The target was a bacterial N-acetyltransferase domain-containing protein, with the sequence MLNLQIVRTRHPPEPYFPQLAALQTEGGYPAQPEDLRRRLETLPREDRLLLAMSGETVLGYAHLRVTRDLLNEETAEVVALVVGKPWRRGGVGRRLIAAAESWALESGRARLLLRTDVVRTDAHAFYIALGYEEAATTLEFVRDLEKVRQADRPTRPMP

The starting design was a 90-residue minibinder, with the sequence MSEEELYLEKIEKIRKIAEKFEKENGDVSVKLKRTEFGDEAYIILIIAKEKKDGGEPYELVFESEFDIKKSREEIRKEVNELLDFFKKFN

Modelled complex:
Amino acid sequence: MLNLQIVRTRHPPEPYFPQLAALQTEGGYPAQPEDLRRRLETLPREDRLLLAMSGETVLGYAHLRVTRDLLNEETAEVVALVVGKPWRRGGVGRRLIAAAESWALESGRARLLLRTDVVRTDAHAFYIALGYEEAATTLEFVRDLEKVRQADRPTRPMP
Amino acid sequence: MSEEELYLEKIEKIRKIAEKFEKENGDVSVKLKRTEFGDEAYIILIIAKEKKDGGEPYELVFESEFDIKKSREEIRKEVNELLDFFKKFN
């Protein structure tokens, strides 16, 4: 196993953004390094990024959040977990989750909620092997508001 | 020397290097913990830089896993490389 470092930070150095963008794109969420930089700067103050690193290479990352709403107690959450294809099944995901658990405990929370950016059944087996239990299945509904605004406009006859 | 005594000696070497680093860098704290995966035990070195004012207690945290079965010289080298890398991030 490579000597693996897990780095928790909100401010990764600039040279790492191309690697983060590549990992995210491989995971199905294409982004440019500049977009990630802007998104990271605007995240809630308590959000954190975990980087799994070997030397200067980023093998994977996780996005950590404390979720606050009116319905539930504050919850520590892994919003995204991405491991590069060459390094899957090599323990990188386990190390990222262990670091997320440490972070949750440091913040005084006894539970960690997992959300992942991959839609695969192998992710369920991974979390179950780590001792997690399925808590819920959520549907997301979306409406394209530009279509709604366009539908409210009077139509004009075509020539 | 027993295997456990050898492990404890290597753990103590990591601790001494890390504690020296902590003393030399007033805004850094270090922690060692032991964890197990399968039949193997590992030492985790946690290095954290504290935030000076307001907000979150830690600005940067490194967690590094060390294989105690490596020689003392290899472990010393890896710990020093980790500390150098931490300073680059800092």

The site centered on a strand near the target's N-terminus. The binder's third strand paired with it, making backbone hydrogen bonds to target Ile6 and Arg8. The binder's second helix lay over target Gln5, Val7, Pro13, Tyr16 and Met53, while other binder side chains reached a target helix bearing Arg94 and Arg95. All structures were computed rather than measured, so every effect on binding is a prediction.

The first candidate changed Tyr58 to Asp, Phe62 to Asp and Phe89 to Trp. Tyr58 had rested on target Glu106, Phe62 on target Val7, and Phe89 on a largely hydrophobic patch formed by target Val7, Pro13, Tyr16 and Met53. The candidate was predicted to underperform the starting design, which remained the working design. Trp89 still covered the patch and Asp58 hydrogen-bonded to target Thr9, but Asp62 made no stable contact. The binder shifted and lost its original backbone bonds to target Ile6 and Arg8, and this disturbed strand pairing may explain the decline.

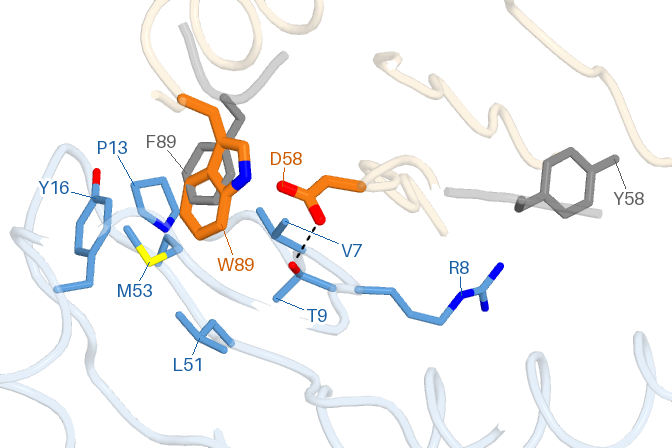
Phe89 to Trp and Tyr58 to Asp near target Val7, Thr9, Pro13, Tyr16 and Met53, with old side chains in gray, new ones in orange and target residues in blue. Each close-up shows one of several predicted models, with close polar atoms joined by dashes; the discussion ignores those that don't recur across predictions.

The next changed Tyr58 to Asn, Phe85 to Tyr and Phe89 to Leu. Phe85 had lain against target Gln5 and Met53, beside Phe89 on its patch, while Tyr58 had met target Glu106. The predicted effect was weaker binding. Tyr85 hydrogen-bonded to target Tyr16, but Asn58 only grazed the target and Leu89 kept just Val7 and Pro13 of the patch. Reduced hydrophobic coverage was a plausible cause.

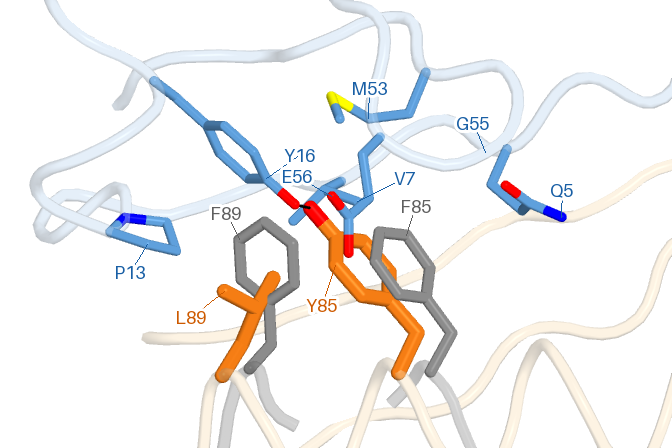
Phe89 to Leu and Phe85 to Tyr beside target Gln5, Val7, Pro13, Tyr16 and Met53.

Phe89 to Leu was then combined with Glu78 to Asp, altering both the ring on the patch and a residue that had brushed target Asn3. This left a binder predicted to be much weaker. No reliable pose emerged, so contacts could not explain the result.

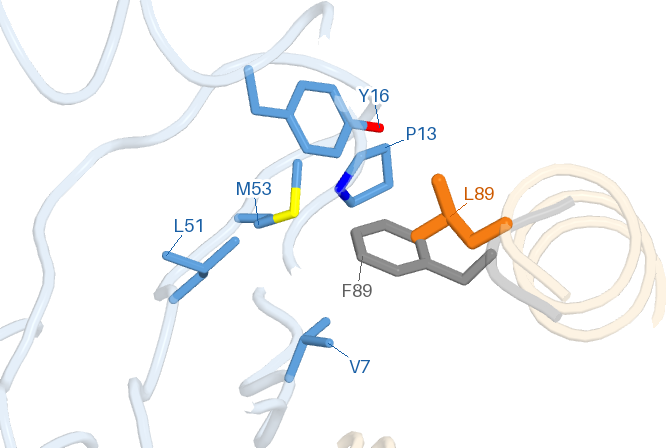
Phe89 to Leu with target Val7, Pro13, Tyr16, Leu51 and Met53.

Another candidate changed Glu56 to Leu, Phe62 to Trp and Glu65 to Leu. The binder's Glu56 had sat near the like-charged target Glu46, Phe62 had touched target Val7, and Glu65 had formed a salt bridge with target Arg95. It was predicted to roughly match the working design and was not kept. Leu56 moved to target Glu106, Trp62 added target Gln5, and Leu65 lay against target Met1 and Arg95. Extra packing and relief of repulsion may have offset the lost salt bridge.

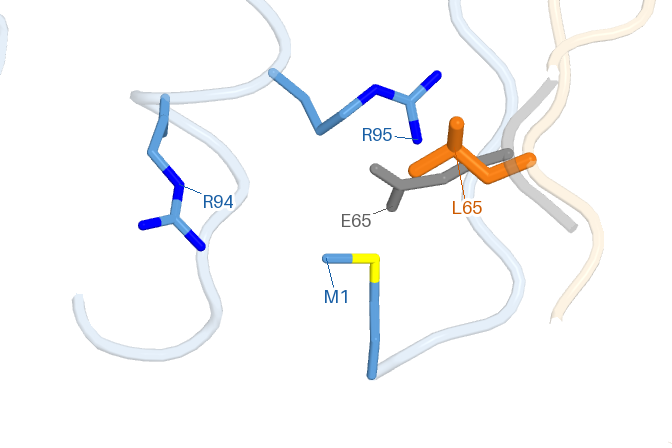
Glu65 to Leu near target Met1, Arg94 and Arg95.

In the binder's second helix, Glu78 was changed to Arg and Phe85 to Met. The former had hardly reached target Asn3, and the latter had contacted target Gln5 and Met53. The computed effect was stronger binding, and this became the working design. Arg78 packed against target Asn3, Met85 lay on target Met53 and Glu56, and Phe89 extended to target Pro12 and Leu51. A flexible methionine may have let the neighboring ring settle more fully.

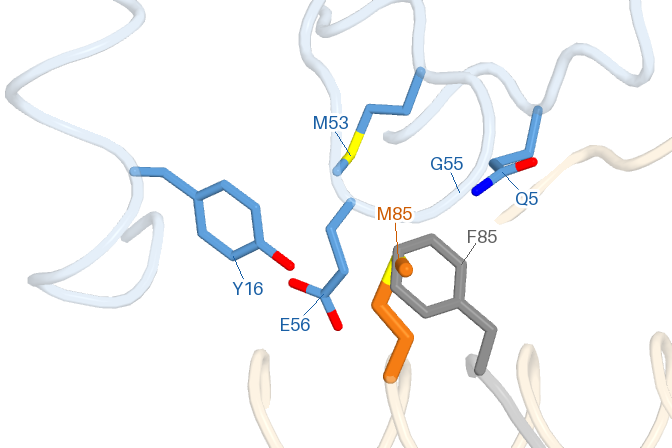
Phe85 to Met among target Gln5, Tyr16, Met53, Gly55 and Glu56.

Glu59 to Pro and Ser64 to Asn followed. Glu59 had loosely approached several target residues, including Arg8, Arg45 and Arg48, and Ser64 had skimmed target Leu4 and Gln5. The changes were predicted to leave a weaker binder. Asn64 packed on target Gln5, but Pro59 remained peripheral and binder Pro57 lost a backbone hydrogen bond to target Arg48. Proline suits strands poorly, and it also removed an acid from a basic neighborhood; either could have mattered.

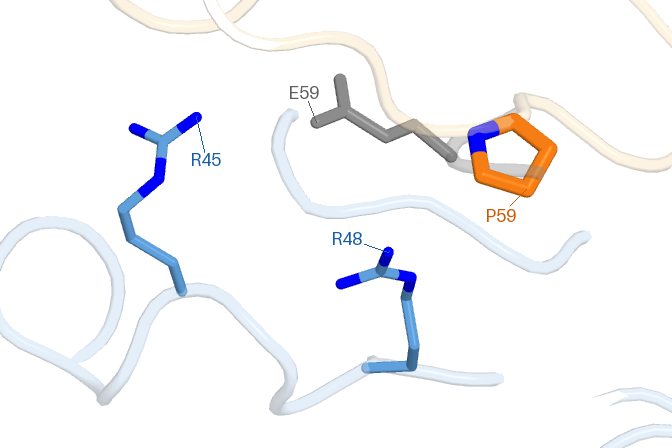
Glu59 to Pro near target Arg45 and Arg48.

The same loosely engaged Glu59 was next changed to Asp, while Met85, on target Met53 and Glu56, reverted to Phe. This candidate was predicted to underperform the working design. Asp59 no longer approached target Arg45 or Arg48. Phe85 kept the methionine's partners, but Phe89 lost target Pro12, consistent with a ring at position 85 hindering its neighbor.

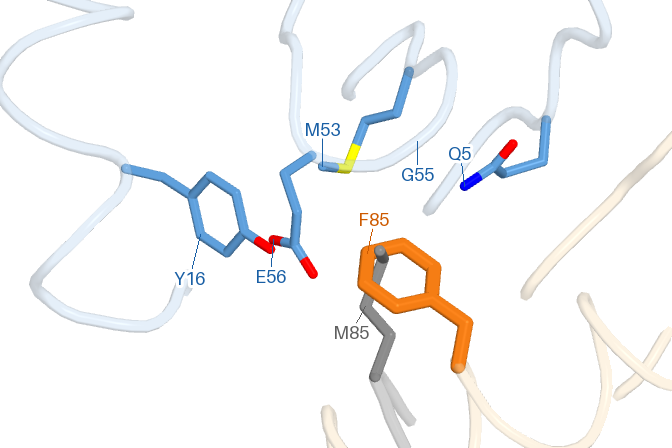
Met85 to Phe beside target Gln5, Tyr16, Met53 and Glu56.

Glu36 to Thr, Phe62 to Ala and Ser64 to Gln were tried together. Glu36 had made no lasting contact, Phe62 had rested on target Val7, and Ser64 had lightly touched target Leu4 and Gln5. The predicted effect was much stronger binding, and all three were carried forward. Thr36 stayed off the interface and Ala62 made only slight contact, but Gln64 hydrogen-bonded to target Asn3 and Gln5. Binder Glu81 also bonded to Asn3, and Glu65 gained a salt bridge with target Arg94. Removing the ring may have made room for this polar network, although no change was tested alone.

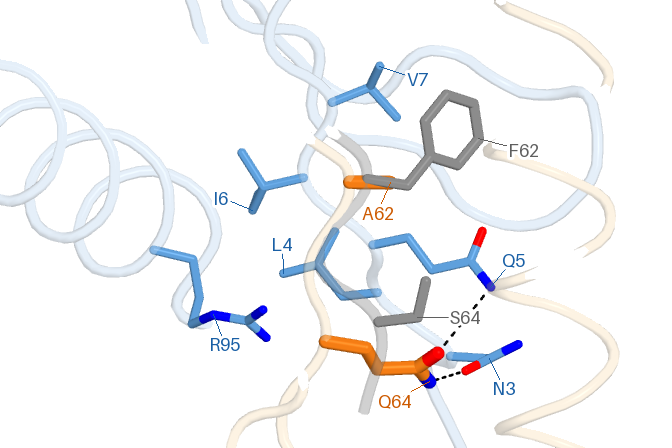
Ser64 to Gln and Phe62 to Ala along target Asn3, Leu4, Gln5, Ile6 and Val7.

The following candidate changed Lys13, which had no stable target contact, to Leu, and Glu81, hydrogen-bonded to target Asn3, to Gln. These left a binder predicted to be stronger, which became the working design. Leu13 remained off the interface and Gln81 kept the same bond, so local contacts did not explain the gain. Farther away, binder Asp53 formed a salt bridge with target Arg10 and a hydrogen bond to target His11, while backbone bonds from binder Pro57 and Tyr58 disappeared.

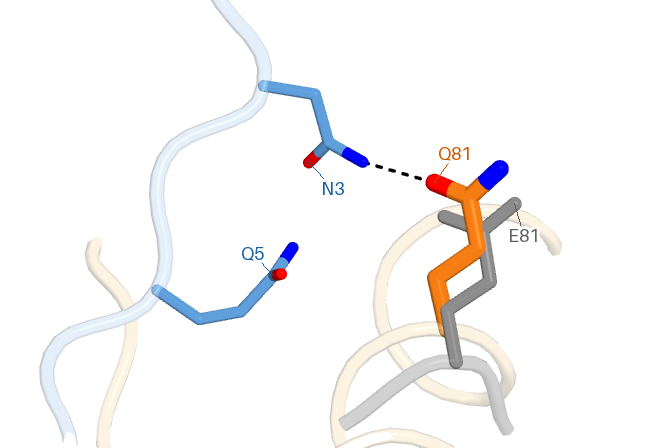
Glu81 to Gln beside target Asn3 and Gln5.

Phe37 was then changed to Gln and Phe89 to Asp. Phe37 had leaned on target Arg94, and Phe89 by now spanned target Val7, Thr9, Pro12, Pro13, Tyr16, Leu51 and Met53. The candidate was predicted to fall far short of the working design. The binder took a different pose, with Gln37 grazing target Ser102 and Glu106 and Asp89 holding no contact. Burying a carboxylate on a hydrophobic patch is costly, which probably helped displace the binder.

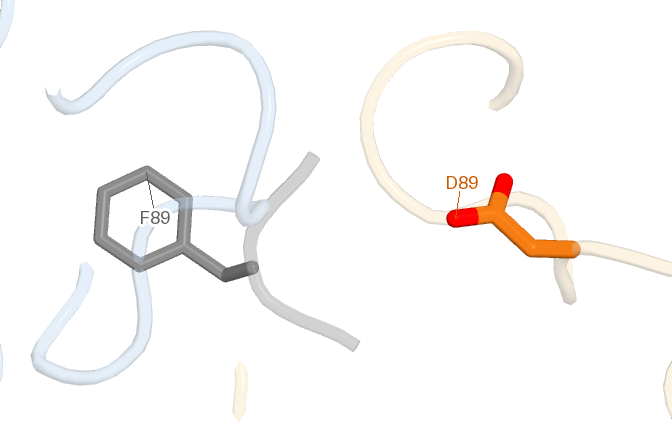
Phe89 to Asp, with the earlier binder superimposed on the candidate's pose and no target residue near enough to be drawn.

Next came Phe37 to Ile and Glu63 to Ala. Phe37 had contacted target Arg94, and Glu63 had combined a backbone bond to target Ile6 with a salt bridge to target Arg95. The expected effect was weaker binding. Ala63 preserved the backbone bond but not the salt bridge, Ile37 scarcely reached Arg94, and binder Asp53 released target Arg10 and His11. A looser hold on the target's arginines seemed the likeliest cause.

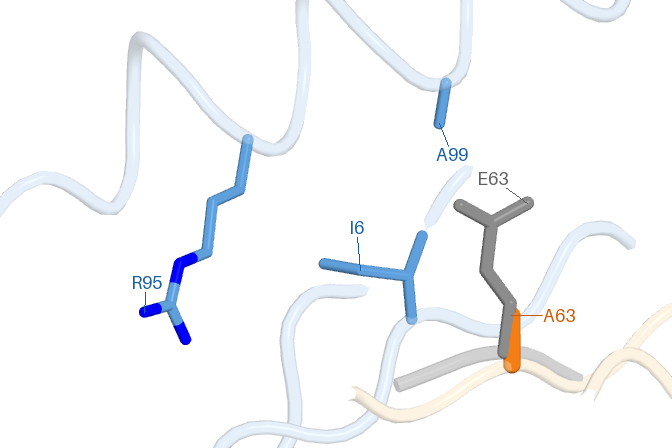
Glu63 to Ala near target Ile6, Arg95 and Ala99.

A further candidate changed Val61 to Ala, Arg78 to Ile and Lys88 to Ile. Val61 had paired with and packed on target Arg8, Arg78 had touched target Asn3 and hydrogen-bonded to the backbone of target Met1, and Lys88 had formed a salt bridge with target Glu56. The changes were predicted to leave a far weaker binder. Ala61 retained its contacts, but the isoleucines could supply neither the Met1 bond nor the salt bridge, and binder Asp53 again disengaged. These polar losses probably contributed, as might alanine's poorer strand propensity.

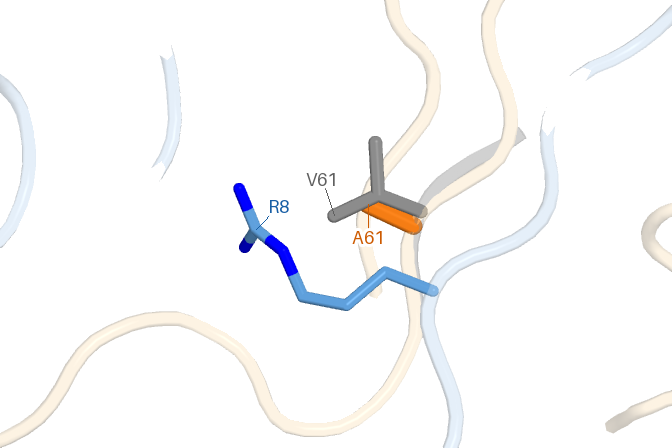
Val61 to Ala beside target Arg8.

Phe37 to Leu was paired with Leu82 to Gln, at positions that had packed on target Arg94 and Gln5, respectively. This candidate was predicted to underperform the working design by a wide margin. Gln82 still touched Gln5, but Leu37 made no stable contact, binder Asp53 lost its partners, and binder Lys51 came near the like-charged target Arg48. Arginine may favor a flat aromatic partner at position 37, and a polar residue at 82 may also have unsettled the binder's own packing.

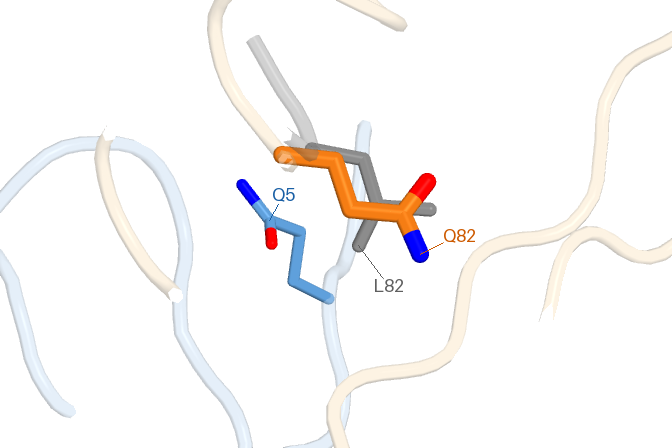
Leu82 to Gln beside target Gln5.

Glu63 was then changed to Lys and Glu65 to Arg. Both glutamates had formed salt bridges with target Arg95, and Glu65 with target Arg94 as well. The computed effect was much weaker binding. Lys63 kept its backbone bond to target Ile6, but the salt bridges vanished and Arg65 sat close to Arg95. Since an earlier candidate had tolerated neutral Leu65, repulsion probably compounded the lost attraction.

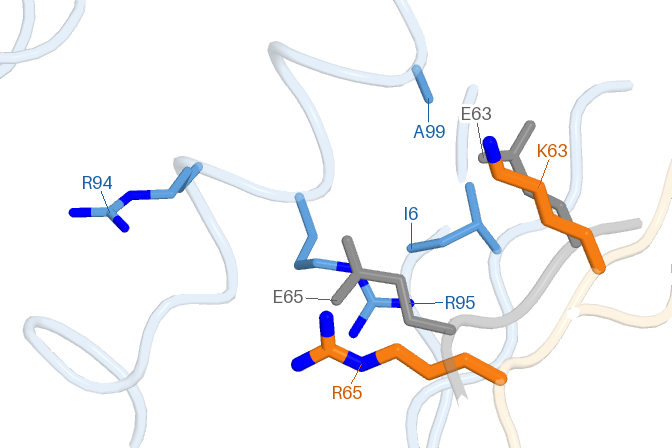
Glu63 to Lys and Glu65 to Arg facing target Ile6, Arg94, Arg95 and Ala99.

Another candidate changed Leu60, which had skimmed target Val7, Arg8 and Thr9, to Trp, and Phe89, on the hydrophobic patch, to Tyr. These left a binder predicted to be far weaker. Trp60 spread over target Val7, Thr9, His11, Pro12 and Pro13, while Tyr89 packed only on target Pro13 and Tyr16 and hydrogen-bonded to target Tyr16 and Glu56. The two rings may have competed for the patch, with the hydroxyl drawing Tyr89 toward its polar rim.

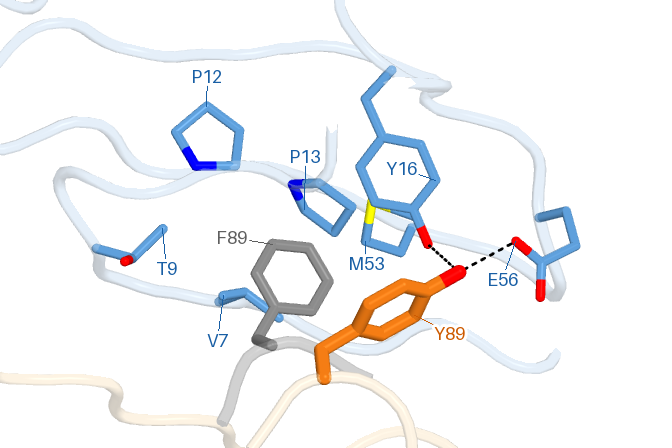
Phe89 to Tyr among target Val7, Pro12, Pro13, Tyr16, Met53 and Glu56.

Val61 to Glu and Arg78 to Thr altered the residue paired with target Arg8 and the one reaching target Met1 and Asn3. The candidate was predicted to underperform the working design. Glu61 added a salt bridge with Arg8 but also approached the acidic target Glu106, and Thr78 only brushed Asn3. Repulsion and the lost Met1 bond may have outweighed the new attraction.

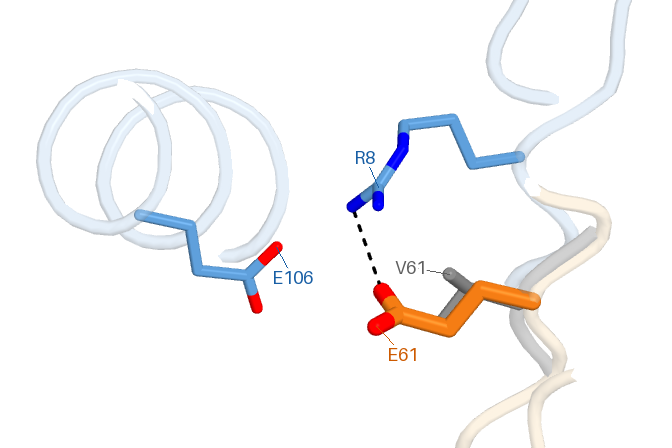
Val61 to Glu near target Arg8 and Glu106.

Glu56 to Tyr, Arg78 to Asp and Met85 to Asn were also combined. The binder's Glu56 had formed a salt bridge with target Arg45, Arg78 had held target Met1 and Asn3, and Met85 had rested on target Met53. The predicted effect was much weaker binding. Tyr56, Asp78 and Asn85 hydrogen-bonded to target Glu106, Asn3 and Gln5, respectively. These bonds apparently could not replace the salt bridge, the Met1 bond, the methionine packing and the contacts of binder Asp53, all of which were lost.

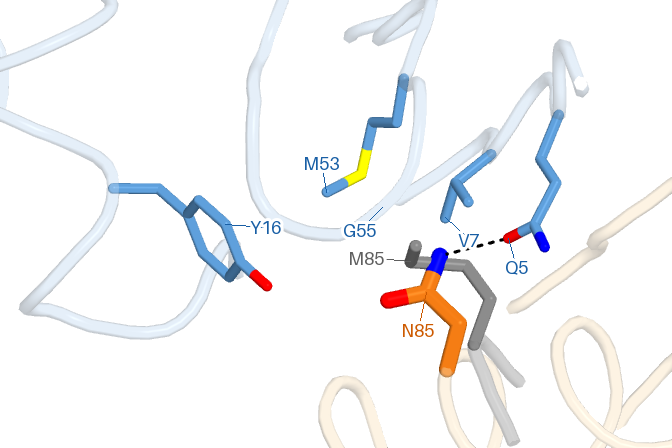
Met85 to Asn among target Gln5, Val7, Tyr16, Met53 and Gly55.

The best design overall therefore carried Lys13 to Leu, Glu36 to Thr, Phe62 to Ala, Ser64 to Gln, Glu78 to Arg, Glu81 to Gln and Phe85 to Met. Its interface was modeled with confidence, and it was predicted to bind far better than the starting design. Its sequence was MSEEELYLEKIELIRKIAEKFEKENGDVSVKLKRTTFGDEAYIILIIAKEKKDGGEPYELVAEQEFDIKKSREEIRKRVNQLLDMFKKFN

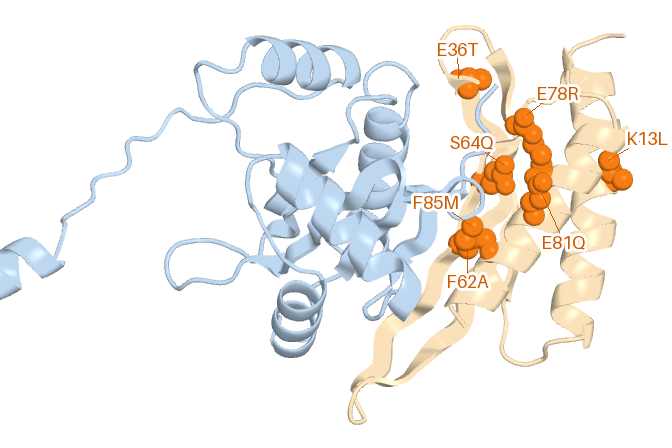
The whole final complex, with the target in pale blue, the binder in pale orange and side chains that differ from the start as orange spheres.

Because changes came in groups, preferences at single positions remained inferences. The predictions favored a binder strand paired through Val61 and Glu63 with target Arg8 and Ile6, and a phenylalanine at 89 on the hydrophobic patch, supported by flexible Met85 and by Leu82. They favored long polar side chains at 64, 78 and 81 around the target's N-terminus, with room for a small residue at 62. Elsewhere they favored complementary partners: acids at 63 and 65 and Phe37 for target Arg94 and Arg95, acids at 53 and 56 for target Arg10 and Arg45, and Lys88 for target Glu56. They disfavored positive charge facing target Arg95, shorter side chains at 78, proline or aspartate at 59, added bulk at 60, and every replacement tried for Phe37 or Phe89, even when the candidate gained new hydrogen bonds.